Q: The target is a pectinesterase inhibitor domain-containing protein from Lamiales: MAQTSTAVYFLLALLSSSAVSALKLNPFCANSDDQTLCSQLAGGAKTWAEAMTHTLESVRDKVKAGKCIAYGVESKLPQDFRPQTKESIAATCREAYDNVVDNIEQCIGFVKSDPYSSLDTYLSATTFTDCTDGLNEFKVTLPEVADYDKEVLKLSGILLAVAQKKQH

The starting minibinder is: MSKEERLRRLQKRDFSLLEEVFRRMMEFIKEMMEYVRKNSELFSKEEFIEIMEELLDLKRGVRKVYRELIKELTEIFRKEYRELRK

Predicted structure:
């Protein structure tokens, strides 16, 4: 009985100490609604600056991977829309993703140089749903965009939660 | 005011008023778009599309100005902080 309990505990510890440590145990994720995902993004970081940087980089990379979705919106719009209408919607989607990437990249630079003012300012200025909102105004639904924007919005909550744990 | 307090205020930069103004402007544009959508029968199809395009472009323009303003003010305050510390 004691040997079995010890072996199970050891296996759980091994899982936690390698890939799983990013999944469950990062204290800088304490305020997050999804501590498992937050810990995955923080990547085993031991300091706040490390956790904040890893999380910012992970979200940036996710948004960059979705840029082709946003840049492909024009060709998926109703064919009876005027070219000017299609361009206005497409520009909204391109700028939404470009602005998020730019703001997150600025935030990465601010982790060390300005974590108490510029980081918070740029995080709060980041809007993650502008593409889907623009489509909805014209009663257009592109599920691929909507699903991706929803995922990125969840990640924005993780960024805010990690930022709240900065040390004073 | 002392040098130490001036340094602290330059570092703390509270943009909450600007953020609130921006949020209100975006909310106002959203409400205008909703009014146009709910009253779409009062416009021809071409008129509806043109008004919605103008509102969407206005929304993008307001966001662009706000982003540029935040970046410019941030750089000004960071520069003044560095100069005062010398």
């Amino acid at each position: 009985m004691a040997q079995t309990s010890t072996a199970v505990y050891f296996l759980l510890a091994l899982l936690s100490s390698s890939a799983v440590s990013a999944l469950k145990l990062n204290p800088f994720c304490a305020n997050s609604d999804d501590q498992t995902l937050c810990s995955q993004l923080a990547g085993g970081a031991k300091t706040w600056a490390e956790a904040m940087t890893h999380t910012l980089e992970s979200v940036r990379d996710k948004v960059k991977a979705g840029k082709c979705i946003a840049y492909g919106v024009e060709s998926k719009l109703p064919q009876d829309f005027r070219p000017q209408t299609k361009e206005s919607i497409a520009a909204t989607c391109r700028e939404a993703y470009d602005n998020v990437v730019d703001n997150i990249e600025q935030c990465i630079g601010f982790v060390k140089s300005d974590p108490y003012s510029s980081l918070d300012t740029y995080l709060s200025a980041t809007t993650f749903t502008d593409c889907t909102d623009g489509l909805n105004e014209f009663k257009v639904t592109l599920p691929e965009v909507a699903d991706y924007d929803k995922e990125v919005l969840k990640l924005s909550g993780i960024l805010l939660a990690v930022a709240q744990k900065k040390q004073h | 005011m002392s040098k130490e307090e001036r340094l602290r205020r330059l570092q703390k930069r509270d943009f909450s008023l600007l953020e609130e103004v921006f949020r209100r402007m975006m909310e106002f544009i959203k409400e205008m778009m909703e009014y146009v959508r709910k009253n779409s029968e009062l416009f021809s199809k071409e008129e509806f599309i043109e008004i919605m395009e103008e509102l969407l472009d206005l929304k993008r323009g307001v966001r662009k100005v706000y982003r540029e303003l935040i970046k410019e003010l941030t750089e000004i305050f960071r520069k003044e902080y560095r100069e005062l510390r010398k």

A: All structures and binding effects here are computed predictions, not measurements.

Q: Is the binder predicted to be weaker or stronger with Glu19Ile/Lys71Asp?

A: Weaker, so the starting sequence remains the working design. On the binder's first helix, position 19 trades a hydrogen bond to the target's Ser124 for packing on Thr121. On the second helix, Asp71 hydrogen-bonds to the target's Tyr122 but loses lysine's salt bridge to Asp102. Placing like charges near each other may be costly, though either mutation could be responsible.

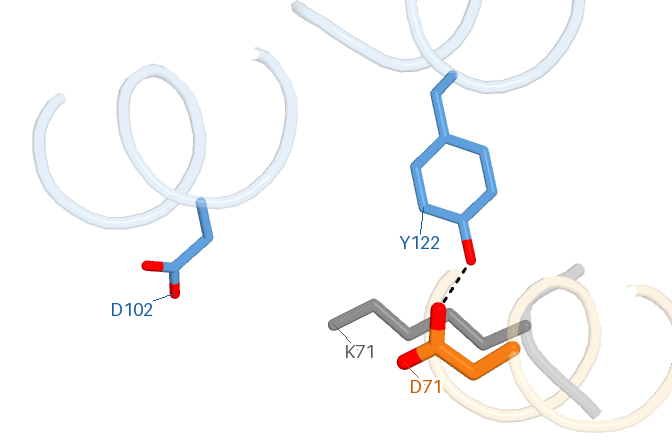
Lys71Asp beside the target's Asp102 and Tyr122, with the old side chain gray, the new one orange and target residues blue. Throughout, dashed lines are the polar contacts of just the one model drawn; only those that persist from model to model count as bonds in the text.

Q: Does Glu53Tyr/Arg67Met help or hurt predicted binding?

A: It hurts badly and is discarded. Both positions lie on the second helix, where Glu53 pairs with the target's Arg82, and Arg67 bonds to its Asn99, Asp102 and Asn103. Neutral replacements cannot form those salt bridges, a plausible cause, but the variant cannot be placed reliably enough to read new contacts.

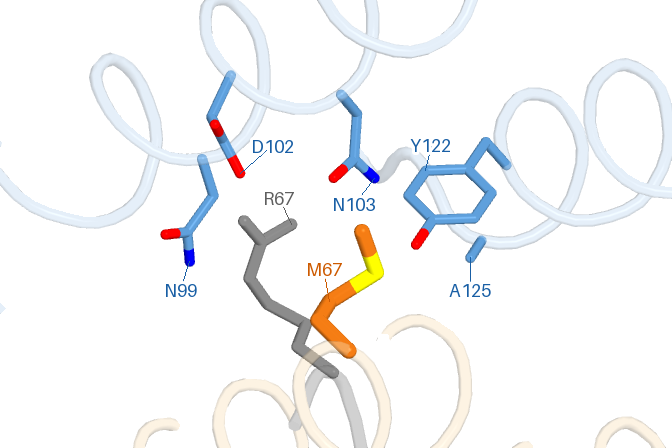
Arg67Met, overlaid on the working design's pose, near the target's Asn99, Asp102 and Asn103.

Q: Is it true that Met33Arg/Arg60Lys/Arg67His would leave binding unaffected?

A: No, predicted binding drops sharply, and the working design stands. Met33, on the first helix, originally rests against the target's Glu137, while Arg60, on the second, pairs with Glu95. Again no trustworthy binding arrangement emerges. Losing Arg67 is common to this design and the previous one, which suggests its long, charged side chain matters without proving it.

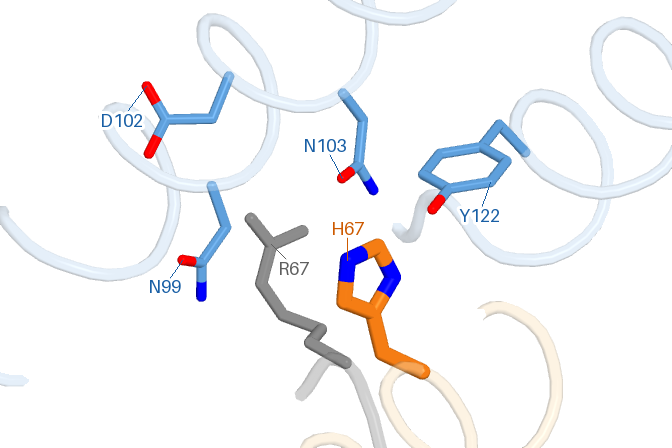
Arg67His near the target's Asn99, Asp102 and Asn103.

Q: Give me a call on Lys64Arg/Ile70Leu: keep, cut, or indifferent?

A: Keep; predicted binding improves, and this becomes the working design. On the second helix, Lys64 has no lasting partner, whereas arginine forms a salt bridge with the target's Glu95. Leu70 preserves packing on the target's Thr121 and Tyr122 and adds a backbone hydrogen bond with Tyr122. The binder's Arg60 also gains hydrogen bonds. Either mutation could supply the benefit.

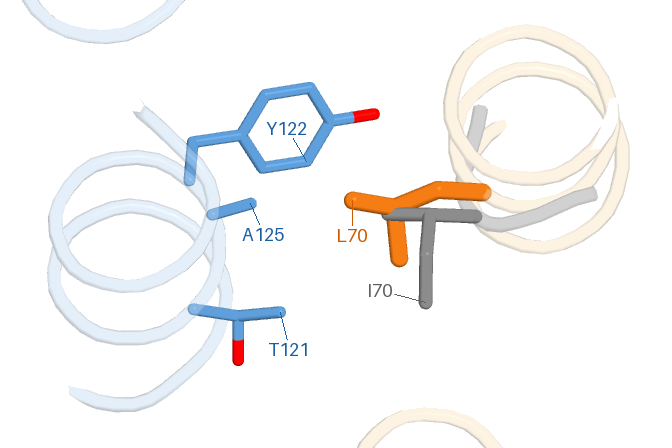
Ile70Leu beside the target's Thr121, Tyr122 and Ala125.

Q: Would you keep the Phe48Trp variant or drop it?

A: Keep it; modelled binding improves, so Trp48 joins the working design. Near the start of the second helix, phenylalanine only grazes the target's Glu137. Tryptophan packs against the target's Phe138 and Lys139, so its larger ring probably closes a gap at this end of the interface.

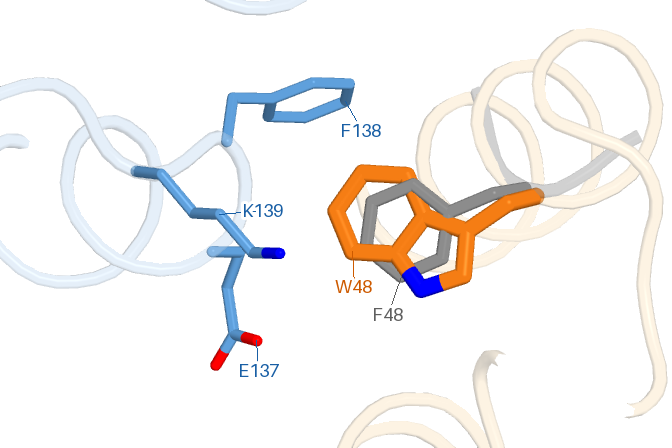
Phe48Trp beside the target's Glu137, Phe138 and Lys139.

Q: Weaker or stronger: the binder with Lys59Arg/Arg63Asn?

A: Weaker by prediction, so neither is adopted. Midway along the second helix, position 59 stays at the fringe of the target's Asp130 and Asp133 with either side chain. Arg63 forms a salt bridge with Asp130, which the shorter, neutral asparagine hardly reaches. That loss is the likelier explanation.

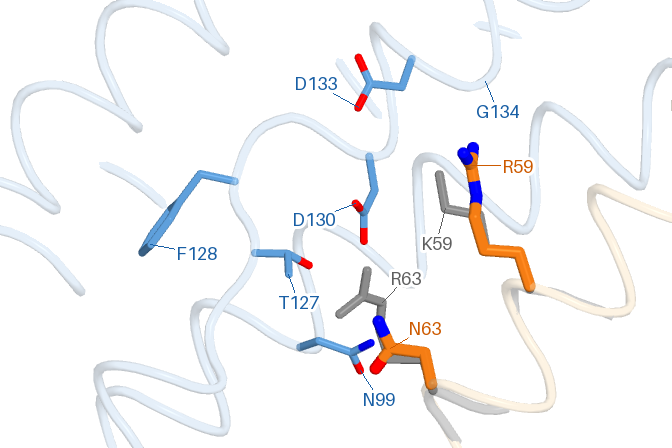
Arg63Asn and Lys59Arg near the target's Thr127, Asp130 and Asp133.

Q: Does Gln11Leu/Glu50Val/Leu70Lys help or hurt?

A: It hurts predicted binding and is set aside. On the first helix, Leu11 cannot reproduce glutamine's hydrogen bond to the target's Asp114 and loses its packing on Ser117. On the second, position 50 remains only loosely near the target's Arg82. Lys70 keeps Tyr122 contact but loses Thr121, perhaps because a charge suits that patch poorly.

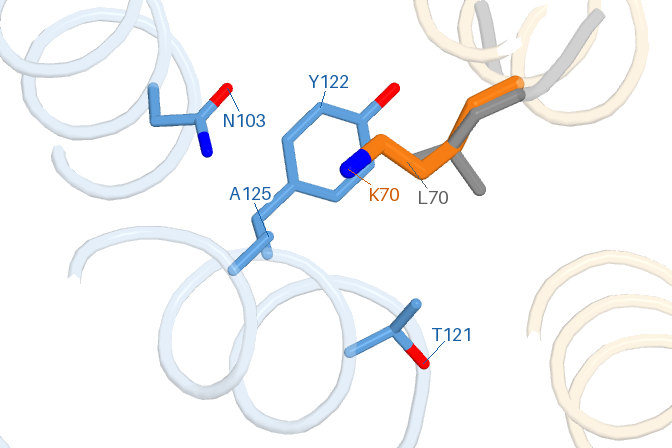
Leu70Lys near the target's Thr121 and Tyr122.

Q: Is it true that Met52Gly would leave binding unaffected?

A: Yes, predicted binding is essentially unchanged, and the working design keeps Met52. This second-helix methionine packs on the target's Glu137 and Phe138, contacts that glycine largely gives up. The binder's Ser40 gains a hydrogen bond to the target's Lys139, which might compensate, or the methionine may simply contribute little.

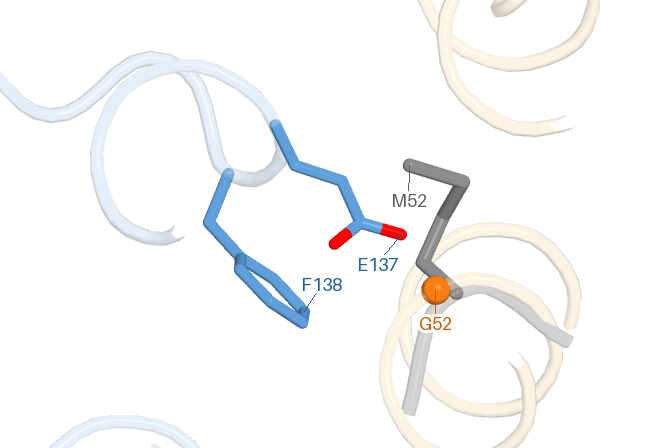
Met52Gly beside the target's Glu137 and Phe138.

Q: What is your call on Leu56Arg: keep, cut, or indifferent?

A: Cut; computed binding worsens. From the second helix, Leu56 nestles among the target's Ser88, Ile89, Thr92 and Phe138. Arginine hydrogen-bonds to Ser88 and Thr92 but no longer packs on Ile89 or Thr92, and the binder's Asp57 and Arg60 lose bonds to Ser88. New polar contacts apparently cannot repay putting a charge in this partly hydrophobic spot.

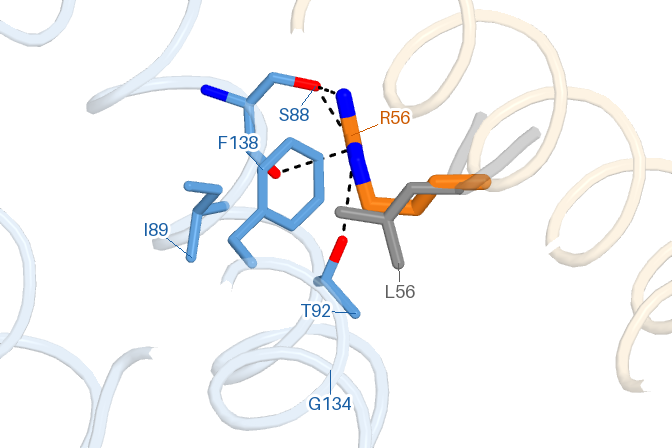
Leu56Arg among the target's Ser88, Ile89, Thr92 and Phe138.

Q: Would you keep or drop Glu53His/Lys59Tyr?

A: Drop it; predicted binding suffers. His53 retains contact with the target's Gln84 and Thr85 but forfeits the salt bridge to Arg82. Tyr59 packs on and hydrogen-bonds to the target's Asp130, which lysine scarcely reaches, while the binder's Arg60 loses several contacts. The missing charge pair is a reasonable suspect, though it is not isolated.

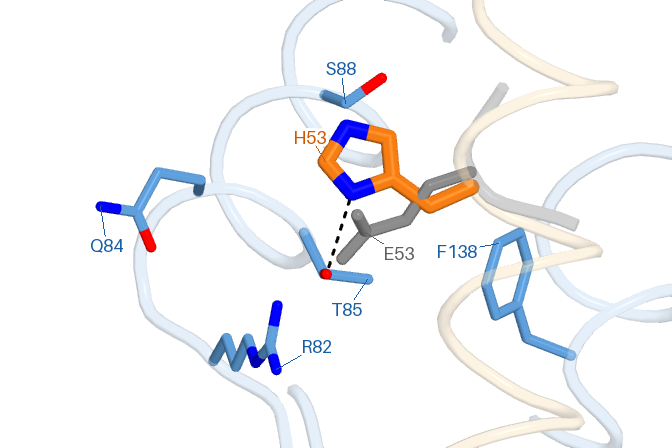
Glu53His near the target's Arg82, Gln84 and Thr85.

Q: Is the binder weaker or stronger with Glu19Met/Ile49Gln/Lys71Asn?

A: Stronger in the prediction, and all three enter the working design. Met19 exchanges a hydrogen bond for packing across the target's Thr121, Ser124 and Ala125. Early in the second helix, Ile49 makes little contact, whereas glutamine packs on the target's loop at Phe81 and Arg82 and bonds to the Arg82 backbone. Asn71 gives up the Asp102 salt bridge and hydrogen-bonds to Tyr122, as aspartate did, but without a negative charge. The credit cannot be divided.

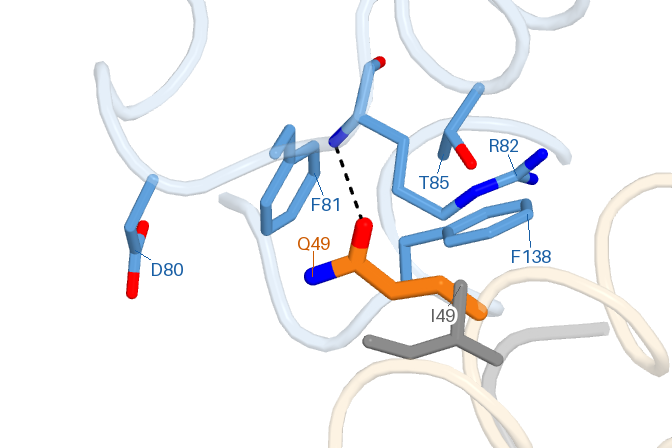
Ile49Gln beside the target's Asp80, Phe81 and Arg82.

Q: Does Phe15Asn help or hurt?

A: Neither; predicted binding is about level, and Phe15 stays. Its ring, on the first helix, lies across the target's Ser117, Ser118 and Thr121. Asparagine touches only Thr121 but hydrogen-bonds to it, and the binder's Arg23 gains a bond to the target's Ser124 backbone. On this polar surface, those bonds may offset the lost packing.

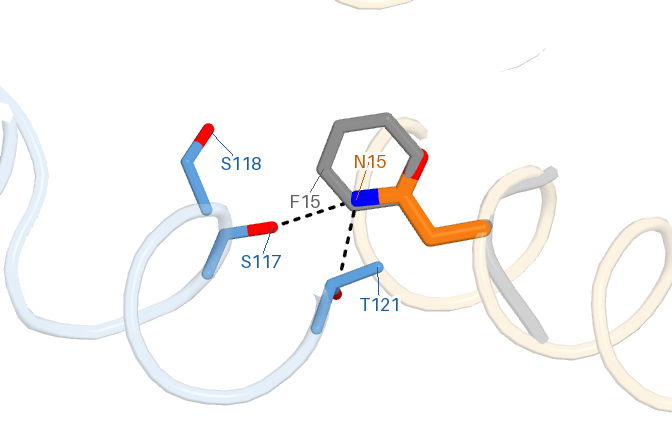
Phe15Asn beside the target's Ser117, Ser118 and Thr121.

Q: Is it true that Asp57Pro/Arg60Tyr/Arg64Leu would leave binding unaffected?

A: No, modelled binding falls steeply, and the design is discarded. Pro57 loses aspartate's hydrogen bond to the target's Ser88, and proline tends to distort helices. Tyr60 turns toward the target's Asp130 and Gly134, while Leu64 finds no stable partner, so the salt bridges to Glu95 vanish. The binder also shifts on the target, and any of these changes could contribute.

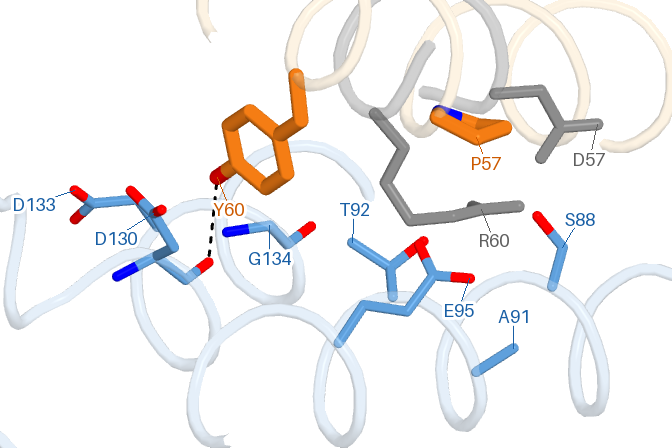
Arg60Tyr and Asp57Pro near the target's Ser88, Thr92, Glu95 and Asp130.

Q: Give me a call on Met19Phe/Leu70Ile: keep, cut, or indifferent?

A: Cut; predicted binding worsens. Phe19 holds none of methionine's contacts, and Ile70 keeps the target's Tyr122 but loses Thr121. The binder's Gln11 and Phe15 also stop packing on the target's Ser117. Both replacements are hydrophobic, so shape probably matters here: a rigid ring or a branch near the backbone may fit less well.

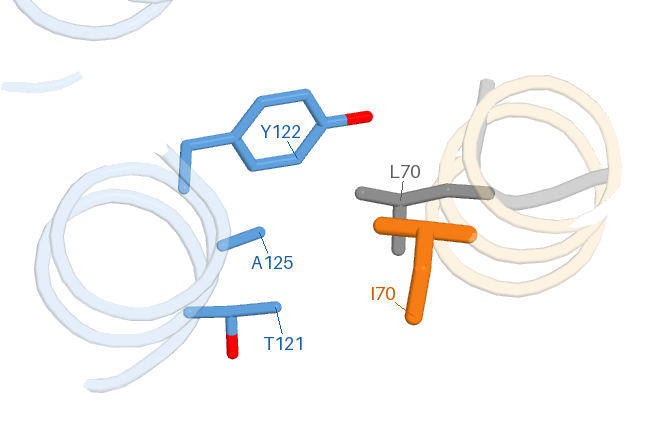
Leu70Ile beside the target's Thr121, Tyr122 and Ala125.

Q: Would you keep the Met19Phe/Arg60Asn variant or drop it?

A: Drop it; computed binding suffers. Phe19 merely brushes the target's Ser124, and packing on Ser117 is lost again. Asn60 holds the target's Thr92 but lacks arginine's contacts with Ser88, Ala91 and Glu95, presumably for want of length and charge. Both mutations may cost something.

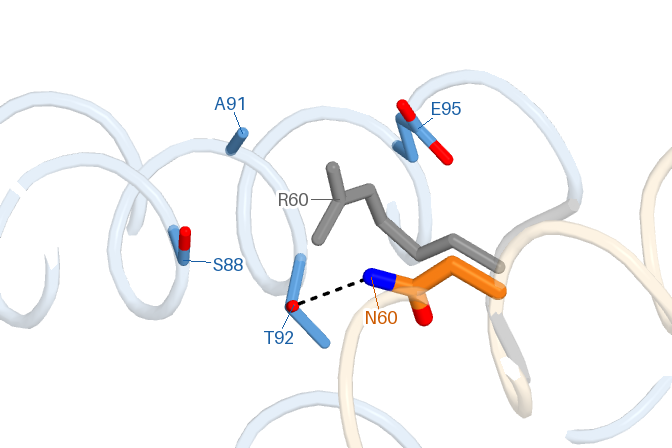
Arg60Asn near the target's Ser88, Ala91, Thr92 and Glu95.

Q: Which design comes out best overall?

A: The one carrying Glu19Met/Phe48Trp/Ile49Gln/Lys64Arg/Ile70Leu/Lys71Asn. It is predicted to bind far better than the start, with a confidently modelled interface: MSKEERLRRLQKRDFSLLMEVFRRMMEFIKEMMEYVRKNSELFSKEEWQEIMEELLDLKRGVRRVYRELLNELTEIFRKEYRELRK

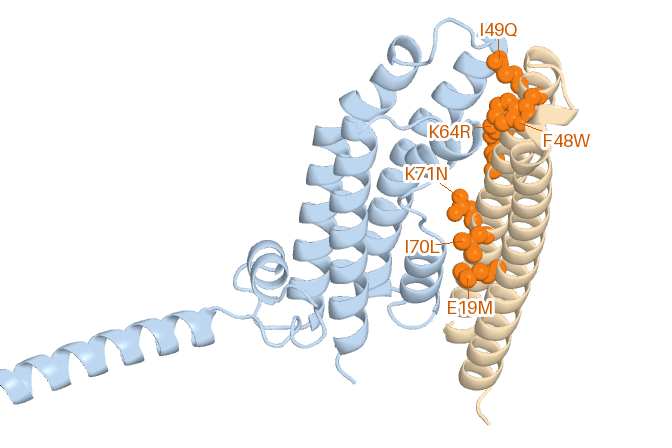
The final complex, with the target pale blue, the binder pale orange and side chains that differ from the start as orange spheres.

Q: What does this target want from a binder?

A: The predictions favor a second helix with complementary charges: arginines at 60 and 64 for the target's Glu95, at 63 for Asp130 and at 67 for Asp102, plus Glu53 for Arg82. That evidence comes from combined mutations. The clearest individual preferences are a large aromatic at binder position 48 and leucine over arginine at 56, both against the target's Phe138.

They also favor the binder's flexible Met19 and Leu70 around the target's Thr121, and neutral hydrogen-bonders at 11, 49 and 71, again only in combination. Binder positions 15 and 52 tolerate the smaller residues tried. The changes to avoid appear to be removing those arginines or Glu53, putting charge at 56 or 70, and introducing phenylalanine at 19 or proline into the second helix.